Student: The target is a CdiI immunity protein domain-containing protein from Nocardiopsis, possibly just one domain of it: MEHPTMEELSDIEEAFGIYLHQDWTIDGNTLEEVFHENDGFEGFRIGVKKGARLLIDSELTELELEKLIAGSWGVGYEPEVEGFENWRSALREIVRLCEAYDQEA

The starting nanobody, numbered sequentially along its chain, is: QVQLVESGGGLVQPGGSLRLSCAASGSIDEIIFMGWYRQAPGEQRESVASMDDDRPPRYADSVKGRFTISRDNAKNTVALQMNSLKPEDTAVYYCHALVIVGGRYVVYWGQGTQVTVSS

This is the structural model for those sequences.
Amino acid sequence: MEHPTMEELSDIEEAFGIYLHQDWTIDGNTLEEVFHENDGFEGFRIGVKKGARLLIDSELTELELEKLIAGSWGVGYEPEVEGFENWRSALREIVRLCEAYDQEA
Amino acid sequence: QVQLVESGGGLVQPGGSLRLSCAASGSIDEIIFMGWYRQAPGEQRESVASMDDDRPPRYADSVKGRFTISRDNAKNTVALQMNSLKPEDTAVYYCHALVIVGGRYVVYWGQGTQVTVSS
């Protein structure tokens, strides 16, 4: 897979920082709740879906994804604590939620 | 052009120590993380240790307590102190980095440095 640009990932980085920060449970108890209960998320949905797909399809290992997302982006959400095997599995759920939301709109 | 240059490999007896160093050079916008992988003959490359600026280092279970990763941010250098070396640590050790170059996330690998632990 191609190496994504910062610009291509800017929306997912910003959305994750706003909604999946260190205290993310104030916005919801699950990814689904965070996505459905925060009207401000709609402006990021297209970019989050795009960014998630780029990360899923990238050459990055799971350790590299963790270092990027939890480290560089400062995201507090932890996929394994929340029942996902790894970041890719959480990112796939995020894509699914974005697609489901698009059909409701 | 970005390059990762490793040094410090060699032949050592079981129980001995080695210190690997890796310097990142070239036009780098930002280093996201640096770390070390290793590959023994006939095996897949495996993560050994990694660190970024804000979090504790991560280590493979097989090296915890024996290896220590450290980083000099001012010089874009990472080092791996390897103590209590065992024959199973024999491998080519690769420096590995995720960086930003020209606005793009890019993975780089060093050429590798051989570590041989043998009596």
């Amino acid at each position: 897979m191609e190496h994504p640009t910062m610009e291509e990932l800017s929306d997912i980085e910003e959305a994750f920082g706003i909604y999946l920060h260190q205290d993310w449970t104030i916005d919801g108890n699950t990814l689904e709740e965070v996505f459905h209960e925060n009207d401000g998320f709609e402006g990021f949905r297209i970019g989050v879906k795009k960014g998630a797909r780029l990360l899923i399809d990238s050459e990055l290992t799971e350790l590299e994804l963790e270092k990027l997302i939890a480290g560089s982006w400062g995201v507090g959400y932890e996929p394994e604590v929340e029942g996902f095997e790894n970041w890719r599995s959480a990112l796939r759920e995020i894509v699914r939620l974005c697609e489901a939301y698009d059909q409701e709109a | 052009q970005v390059q990762l240059v490793e040094s410090g490999g060699g032949l050592v007896q079981p129980g001995g120590s080695l210190r690997l160093s890796c310097a990142a050079s070239g036009s780098i916008d930002e280093i996201i993380f640096m770390g070390w992988y290793r590959q023994a003959p006939g095996e897949q490359r495996e993560s050994v240790a990694s660190m970024d600026d804000d979090r504790p280092p991560r280590y493979a279970d097989s090296v915890k307590g024996r290896f220590t990763i450290s980083r000099d941010n001012a010089k874009n250098t990472v080092a791996l102190q390897m103590n209590s070396l065992k024959p199973e640590d024999t491998a080519v050790y690769y420096c590995h980095a995720l960086v930003i170059v020209g606005g793009r996330y890019v993975v780089y690998w060093g050429q590798g440095t051989q570590v041989t632990v043998s009596s």

All structures and binding effects here are inferred by computation, not observed in experiments.

What does the first trial, L98E in the binder's CDR3, do?

Tutor: It is disfavored by the calculation. The mutation trades a hydrophobic side chain for an acidic one, but neither version settles into a reliable position on the target, so no contact explains the difference. The starting design remains the current lead.

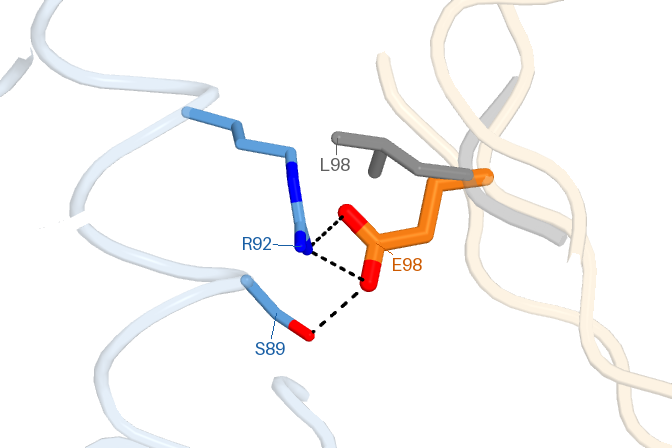
L98E, with the old binder superposed on the new pose near target S89 and R92; in the close-ups, the old side chain is gray, the new one orange and target residues blue. Each close-up shows one of several predicted models, with close polar atoms joined by dashes; only those that persist from model to model count as bonds in the text.

Student: What about R58P, in CDR2?

Tutor: This is predicted to improve binding, and it becomes the current lead. The starting pose is too uncertain to assign contacts to R58, and P58 makes no consistent contact with the target. The effect may be indirect: proline restricts the backbone and could help shape the neighboring CDR2 residues.

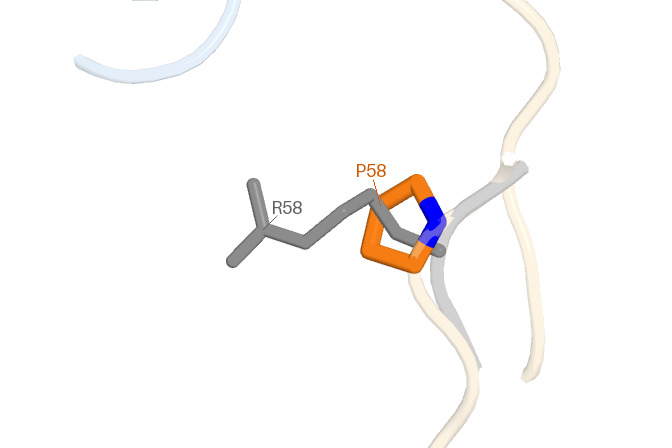
R58P, with the old binder superposed on the new pose and no target residue near enough to draw.

Student: With P58 in place, how does I32T in CDR1 fare?

Tutor: The modelled interaction gets stronger, so T32 joins P58 in the current lead. Both isoleucine and the smaller, more polar threonine only graze target L68 and S72. The gains appear in the binder's CDR2: S50 now rests against target K67, D54 meets target G74, and R55 forms a salt bridge with target E66. Perhaps threonine lets the nanobody seat itself a little differently.

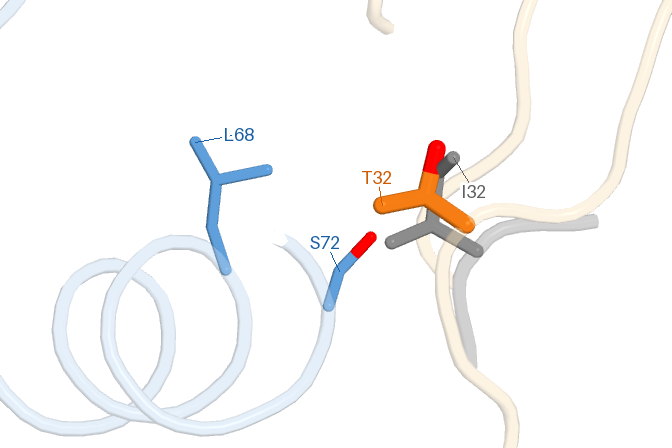
I32T beside target L68 and S72.

Student: And S50Y, in CDR2?

Tutor: It is predicted to impair binding, and serine stays. Tyrosine lies against target K67 just as serine does, but the salt bridge between binder R55 and target E66 disappears. The bulky ring may nudge CDR2 out of place without gaining a new partner.

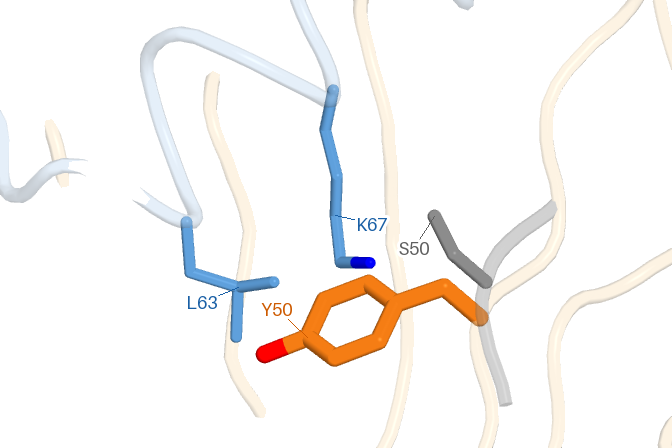
S50Y with target L63 and K67.

Student: What happens with R104Y, in CDR3?

Tutor: The calculation shows essentially no change, so the current lead keeps R104. Arginine leans on target H3 and T5 and hydrogen-bonds to the H3 backbone. Tyrosine loses that bond but covers the same residues, suggesting that neither the bond nor the positive charge is essential.

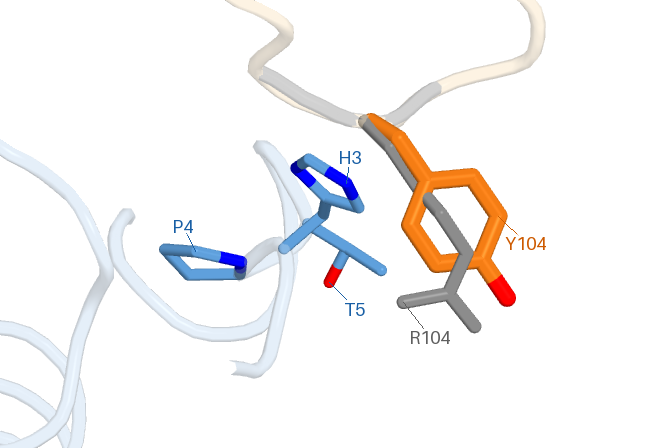
R104Y alongside target H3, P4 and T5.

Student: How about F33L, in CDR1?

Tutor: That is strongly disfavored by the calculation and is dropped. Binder F33 sits against E64, K67 and L68 on a target helix; with leucine, the complex has no dependable pose. A broad aromatic ring can cover both a leucine and the carbon stems of charged side chains. Hydrophobicity alone seems insufficient here.

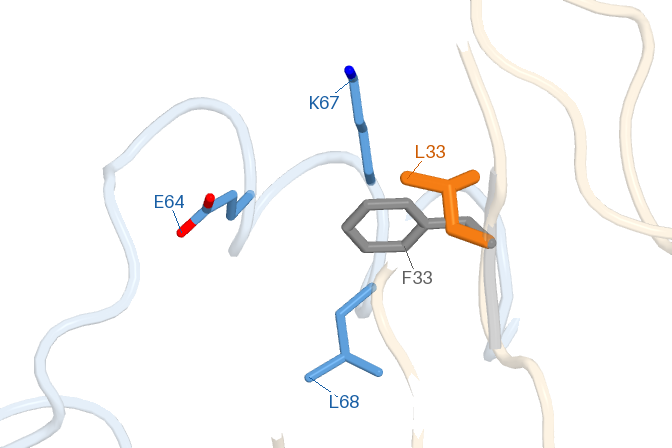
F33L, with the variant superposed on the earlier pose beside target E64, K67 and L68.

Student: What does L98I do in CDR3?

Tutor: The modelled interaction gets much weaker, so leucine is retained. In the current lead, binder L98 makes a hydrophobic contact with target L68, whereas the isoleucine variant cannot be placed reliably. The two side chains are isomers, but isoleucine branches nearer the backbone, so this spot probably depends on shape.

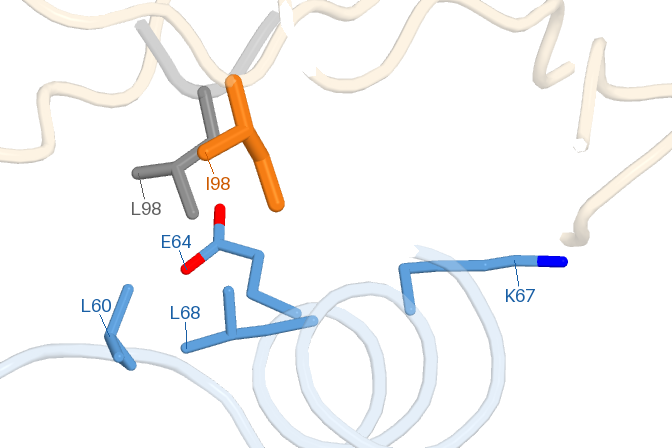
L98I among target L60, E64, K67 and L68.

Student: And F33D, back in CDR1?

Tutor: It is predicted to be very harmful, and F33 stays. The ring's contacts with target E64, K67 and L68 give way to an uncertain pose. Aspartate could in principle pair with K67, but it would also put a negative charge near E64 and leave L68 less covered. As with leucine, the missing ring is the likely problem.

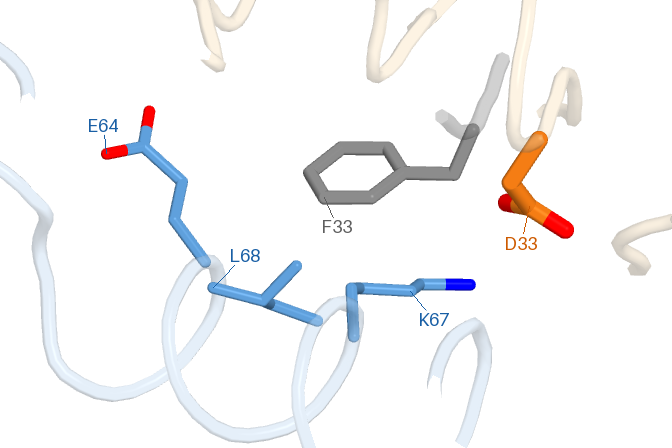
F33D with target E64, K67 and L68.

Student: What is the result of Y105S, in CDR3?

Tutor: It is predicted to impair binding severely, so it is not kept. Binder Y105 spreads across target T5, M6, L9 and L68, while its backbone hydrogen-bonds to that of target P4. With serine, no trustworthy pose emerges. Serine keeps a hydroxyl and could make the same backbone bond, which points to the large ring as the anchor on this mostly hydrophobic patch.

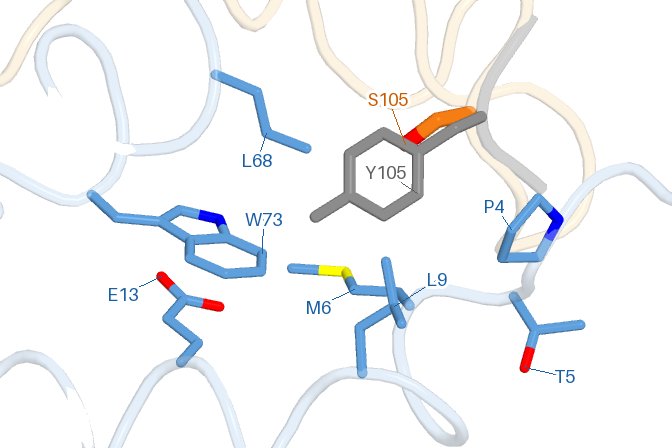
Y105S, with the variant superposed on the earlier pose near target P4, T5, M6, L9 and L68.

Student: How does I100L, also in CDR3, compare?

Tutor: The calculation disfavors it, leaving I100 in place. Either side chain touches target M6, but the variant loses the salt bridge from binder R55 to target E66. The local contacts don't explain that, though a different fit against M6 might tilt the whole binder.

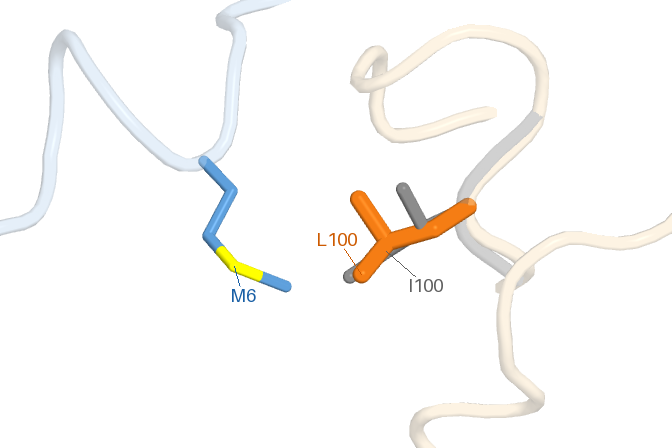
I100L next to target M6.

Student: What about D54N, in CDR2?

Tutor: It is favored by the calculation, and the current lead now carries R58P/I32T/D54N. Aspartate simply rests against target G74. With asparagine, the binder's backbone hydrogen-bonds to that of target G71, and the residue also bonds to the backbone of target S72. Helix ends like this one expose carbonyl oxygens, which plausibly suit an amide donor better than a negative carboxylate. Binder R104 loses its contact with target T5, apparently an affordable loss.

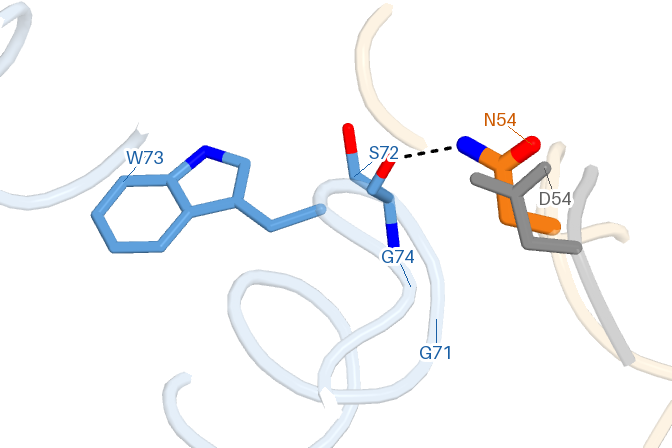
D54N beside target G71, S72, W73 and G74.

Student: Does V106E in CDR3 change anything?

Tutor: It is predicted to be harmless but no real help, and is not carried forward. Valine and glutamate both just brush target H3, so this position probably lies at the rim, where a charge can stay in water. Binder Y37 gains a contact with target L63, and binder R104 regains target T5, without a net benefit.

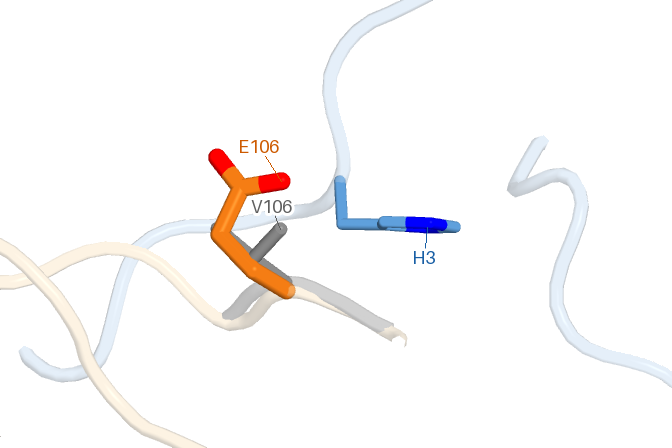
V106E near target H3.

Student: What happens with P58F, in CDR2?

Tutor: The modelled interaction gets weaker, so P58 remains. Neither residue stays in touch with the target, yet the interface shifts. Binder S50 gains a hydrogen bond to target K67, and binder N54 engages target G71 more closely. However, binder F33 comes away from target L68, and framework residue S47 loses its hydrogen bond to target K67. Proline outperforming both arginine and phenylalanine fits a role in shaping the backbone.

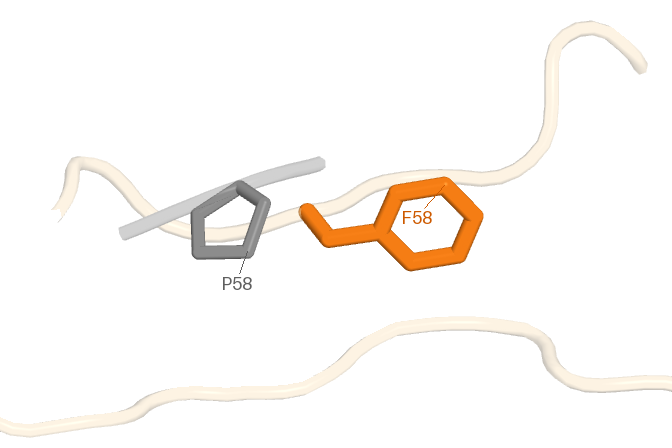
P58F, with no target residue within drawing range.

Student: And D52A, in the same loop?

Tutor: Predicted binding is about the same, and the current lead keeps D52. Alanine sits against target G71 as aspartate does, and binder N54 picks up a contact with target S72. The carboxylate seems to contribute little overall, since a methyl group serves as well.

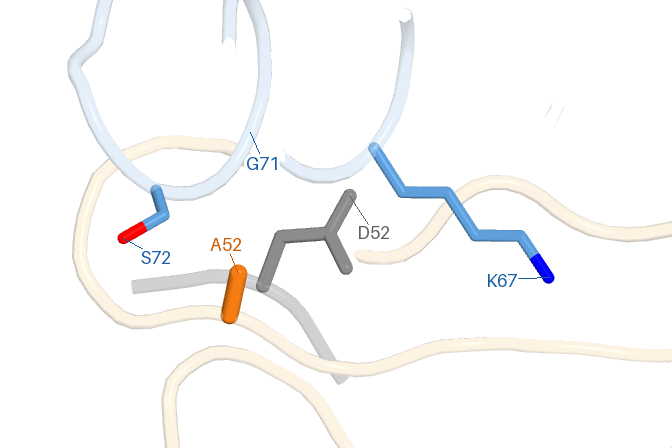
D52A with target K67, G71 and S72.

Student: How does L98R fare in CDR3?

Tutor: It is heavily disfavored by the calculation and is set aside. Binder L98 normally nestles against target L68, but arginine leaves the pose unresolved. A long, charged side chain is probably hard to accommodate on that nonpolar surface. Together with the glutamate and isoleucine results, this suggests a specific preference for leucine.

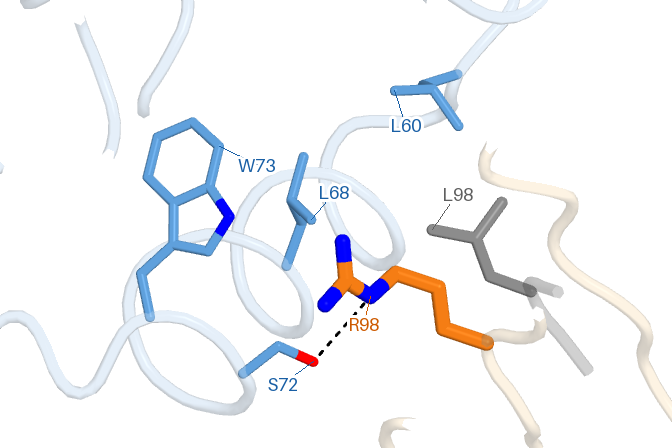
L98R among target L60, L68, S72 and W73.

Student: What does R55G do in CDR2?

Tutor: It is predicted to be harmful, so arginine stays. Binder R55 pairs its positive charge with target E66 and lies along target A70 and G71. Glycine holds none of these contacts. The backbone bond between binder N54 and target G71 also goes, perhaps because the loop loosens. A new hydrogen bond from binder S50 to target K67 does not appear to compensate.

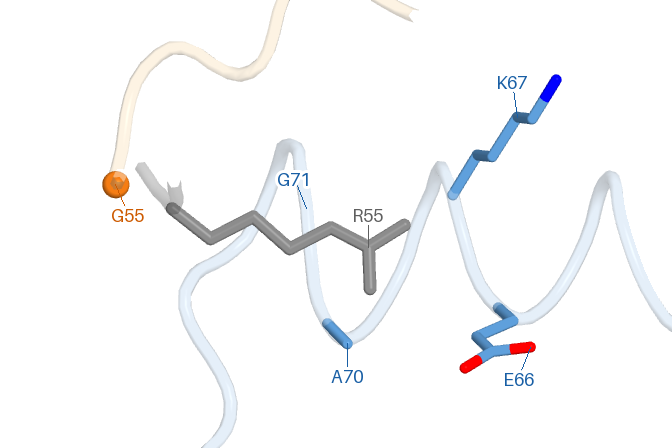
R55G by target E66, K67, A70 and G71.

Student: What about S50G, also in CDR2?

Tutor: Here the modelled interaction weakens, and the current lead is unchanged. Serine touches target K67, while glycine has no lasting contact, and binder S47 loses its hydrogen bond to that lysine too. Binder Y37 and N54 gain contacts with target L63 and G74, respectively, but come out behind overall. Serine may help hold K67 in position, with tyrosine too large and glycine too small for the job.

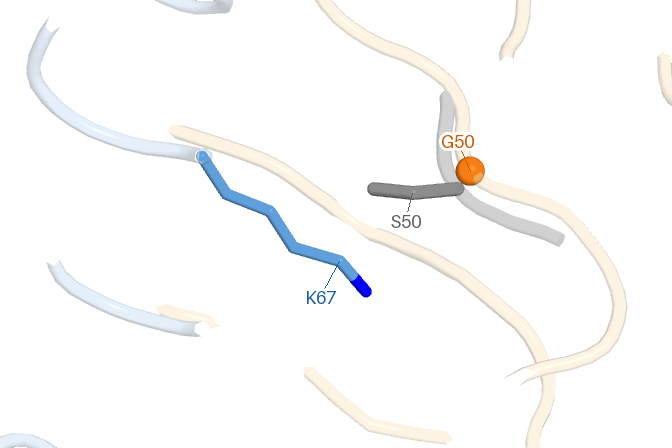
S50G next to target K67.

Student: How does R104Y in CDR3 behave now that N54 is present?

Tutor: Once again it is neutral in the calculation, and R104 is retained. Arginine now touches only target H3, hydrogen-bonding to its backbone. Tyrosine gives up the bond and lies against both H3 and T5 of the target, which looks like an even trade.

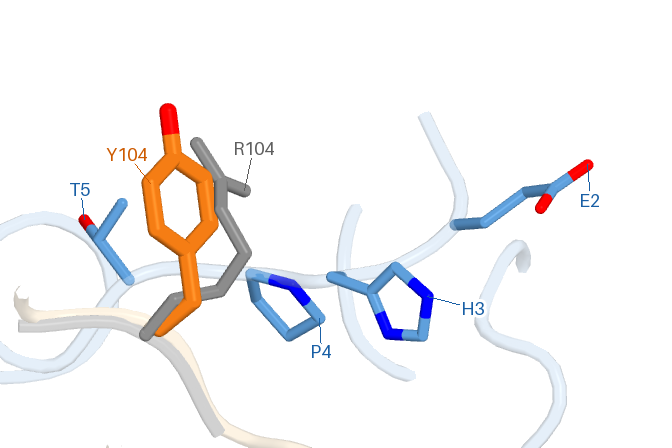
R104Y alongside target E2, H3, P4 and T5.

Student: And S50P, in CDR2?

Tutor: It is predicted to impair binding greatly, so S50 stays. Proline still meets target K67, and binder N54 gains a hydrogen bond to the target's G71 backbone and a contact with its G74. Binder S47, though, loses its bond to target K67. Those changes alone hardly explain so large a drop. Proline lacks a backbone NH and may distort the strand leading into CDR2.

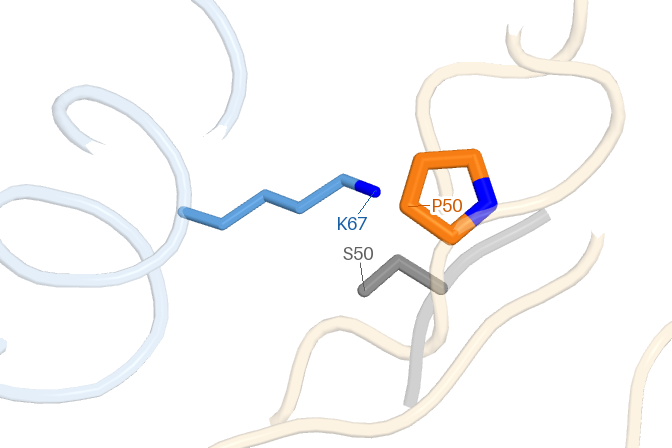
S50P beside target K67.

Student: Which design is best overall?

Tutor: The one carrying I32T/D54N/R58P. The calculation favors it by a wide margin over the start, although confidence in its interface is only moderate. Its sequence is: QVQLVESGGGLVQPGGSLRLSCAASGSIDEITFMGWYRQAPGEQRESVASMDDNRPPPYADSVKGRFTISRDNAKNTVALQMNSLKPEDTAVYYCHALVIVGGRYVVYWGQGTQVTVSS

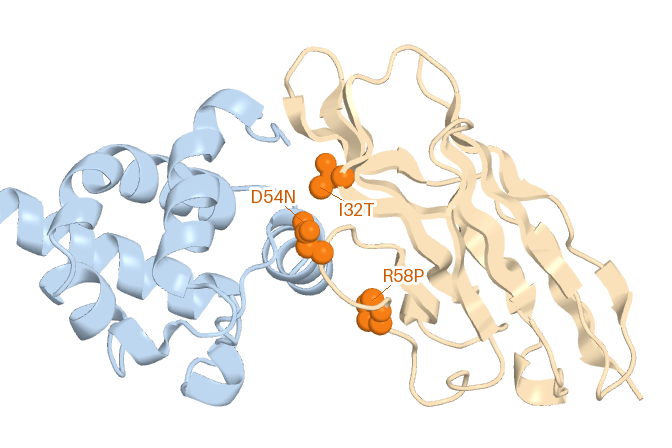
The whole final complex, with the target pale blue, the binder pale orange and the side chains that differ from the start as orange spheres.

Student: So what does this target want from a binder?

Tutor: The predictions favor well-fitted hydrophobic cover around target L68. That means aromatic rings at binder F33, against target E64, K67 and L68, and at binder Y105, reaching target M6, L9 and L68. They also favor leucine at binder position 98 and isoleucine at 100.

Polar contacts surround this core. The predictions favor binder R55 opposite target E66, a neutral amide at binder 54 for the backbone near target G71 and S72, and a small serine at binder 50 beside target K67. Binder S47 and H96 hydrogen-bond to target K67 and E64, and binder G103 bonds backbone to backbone with target M6, though these positions are untested. T32 and P58 appear to help the binder indirectly, while its positions 52, 104 and 106 tolerate the replacements tried.

The predictions argue against removing either aromatic ring, putting a charge at binder 33 or 98, swapping leucine and isoleucine at 98 or 100, stripping the side chain from R55, or placing tyrosine, glycine or especially proline at 50.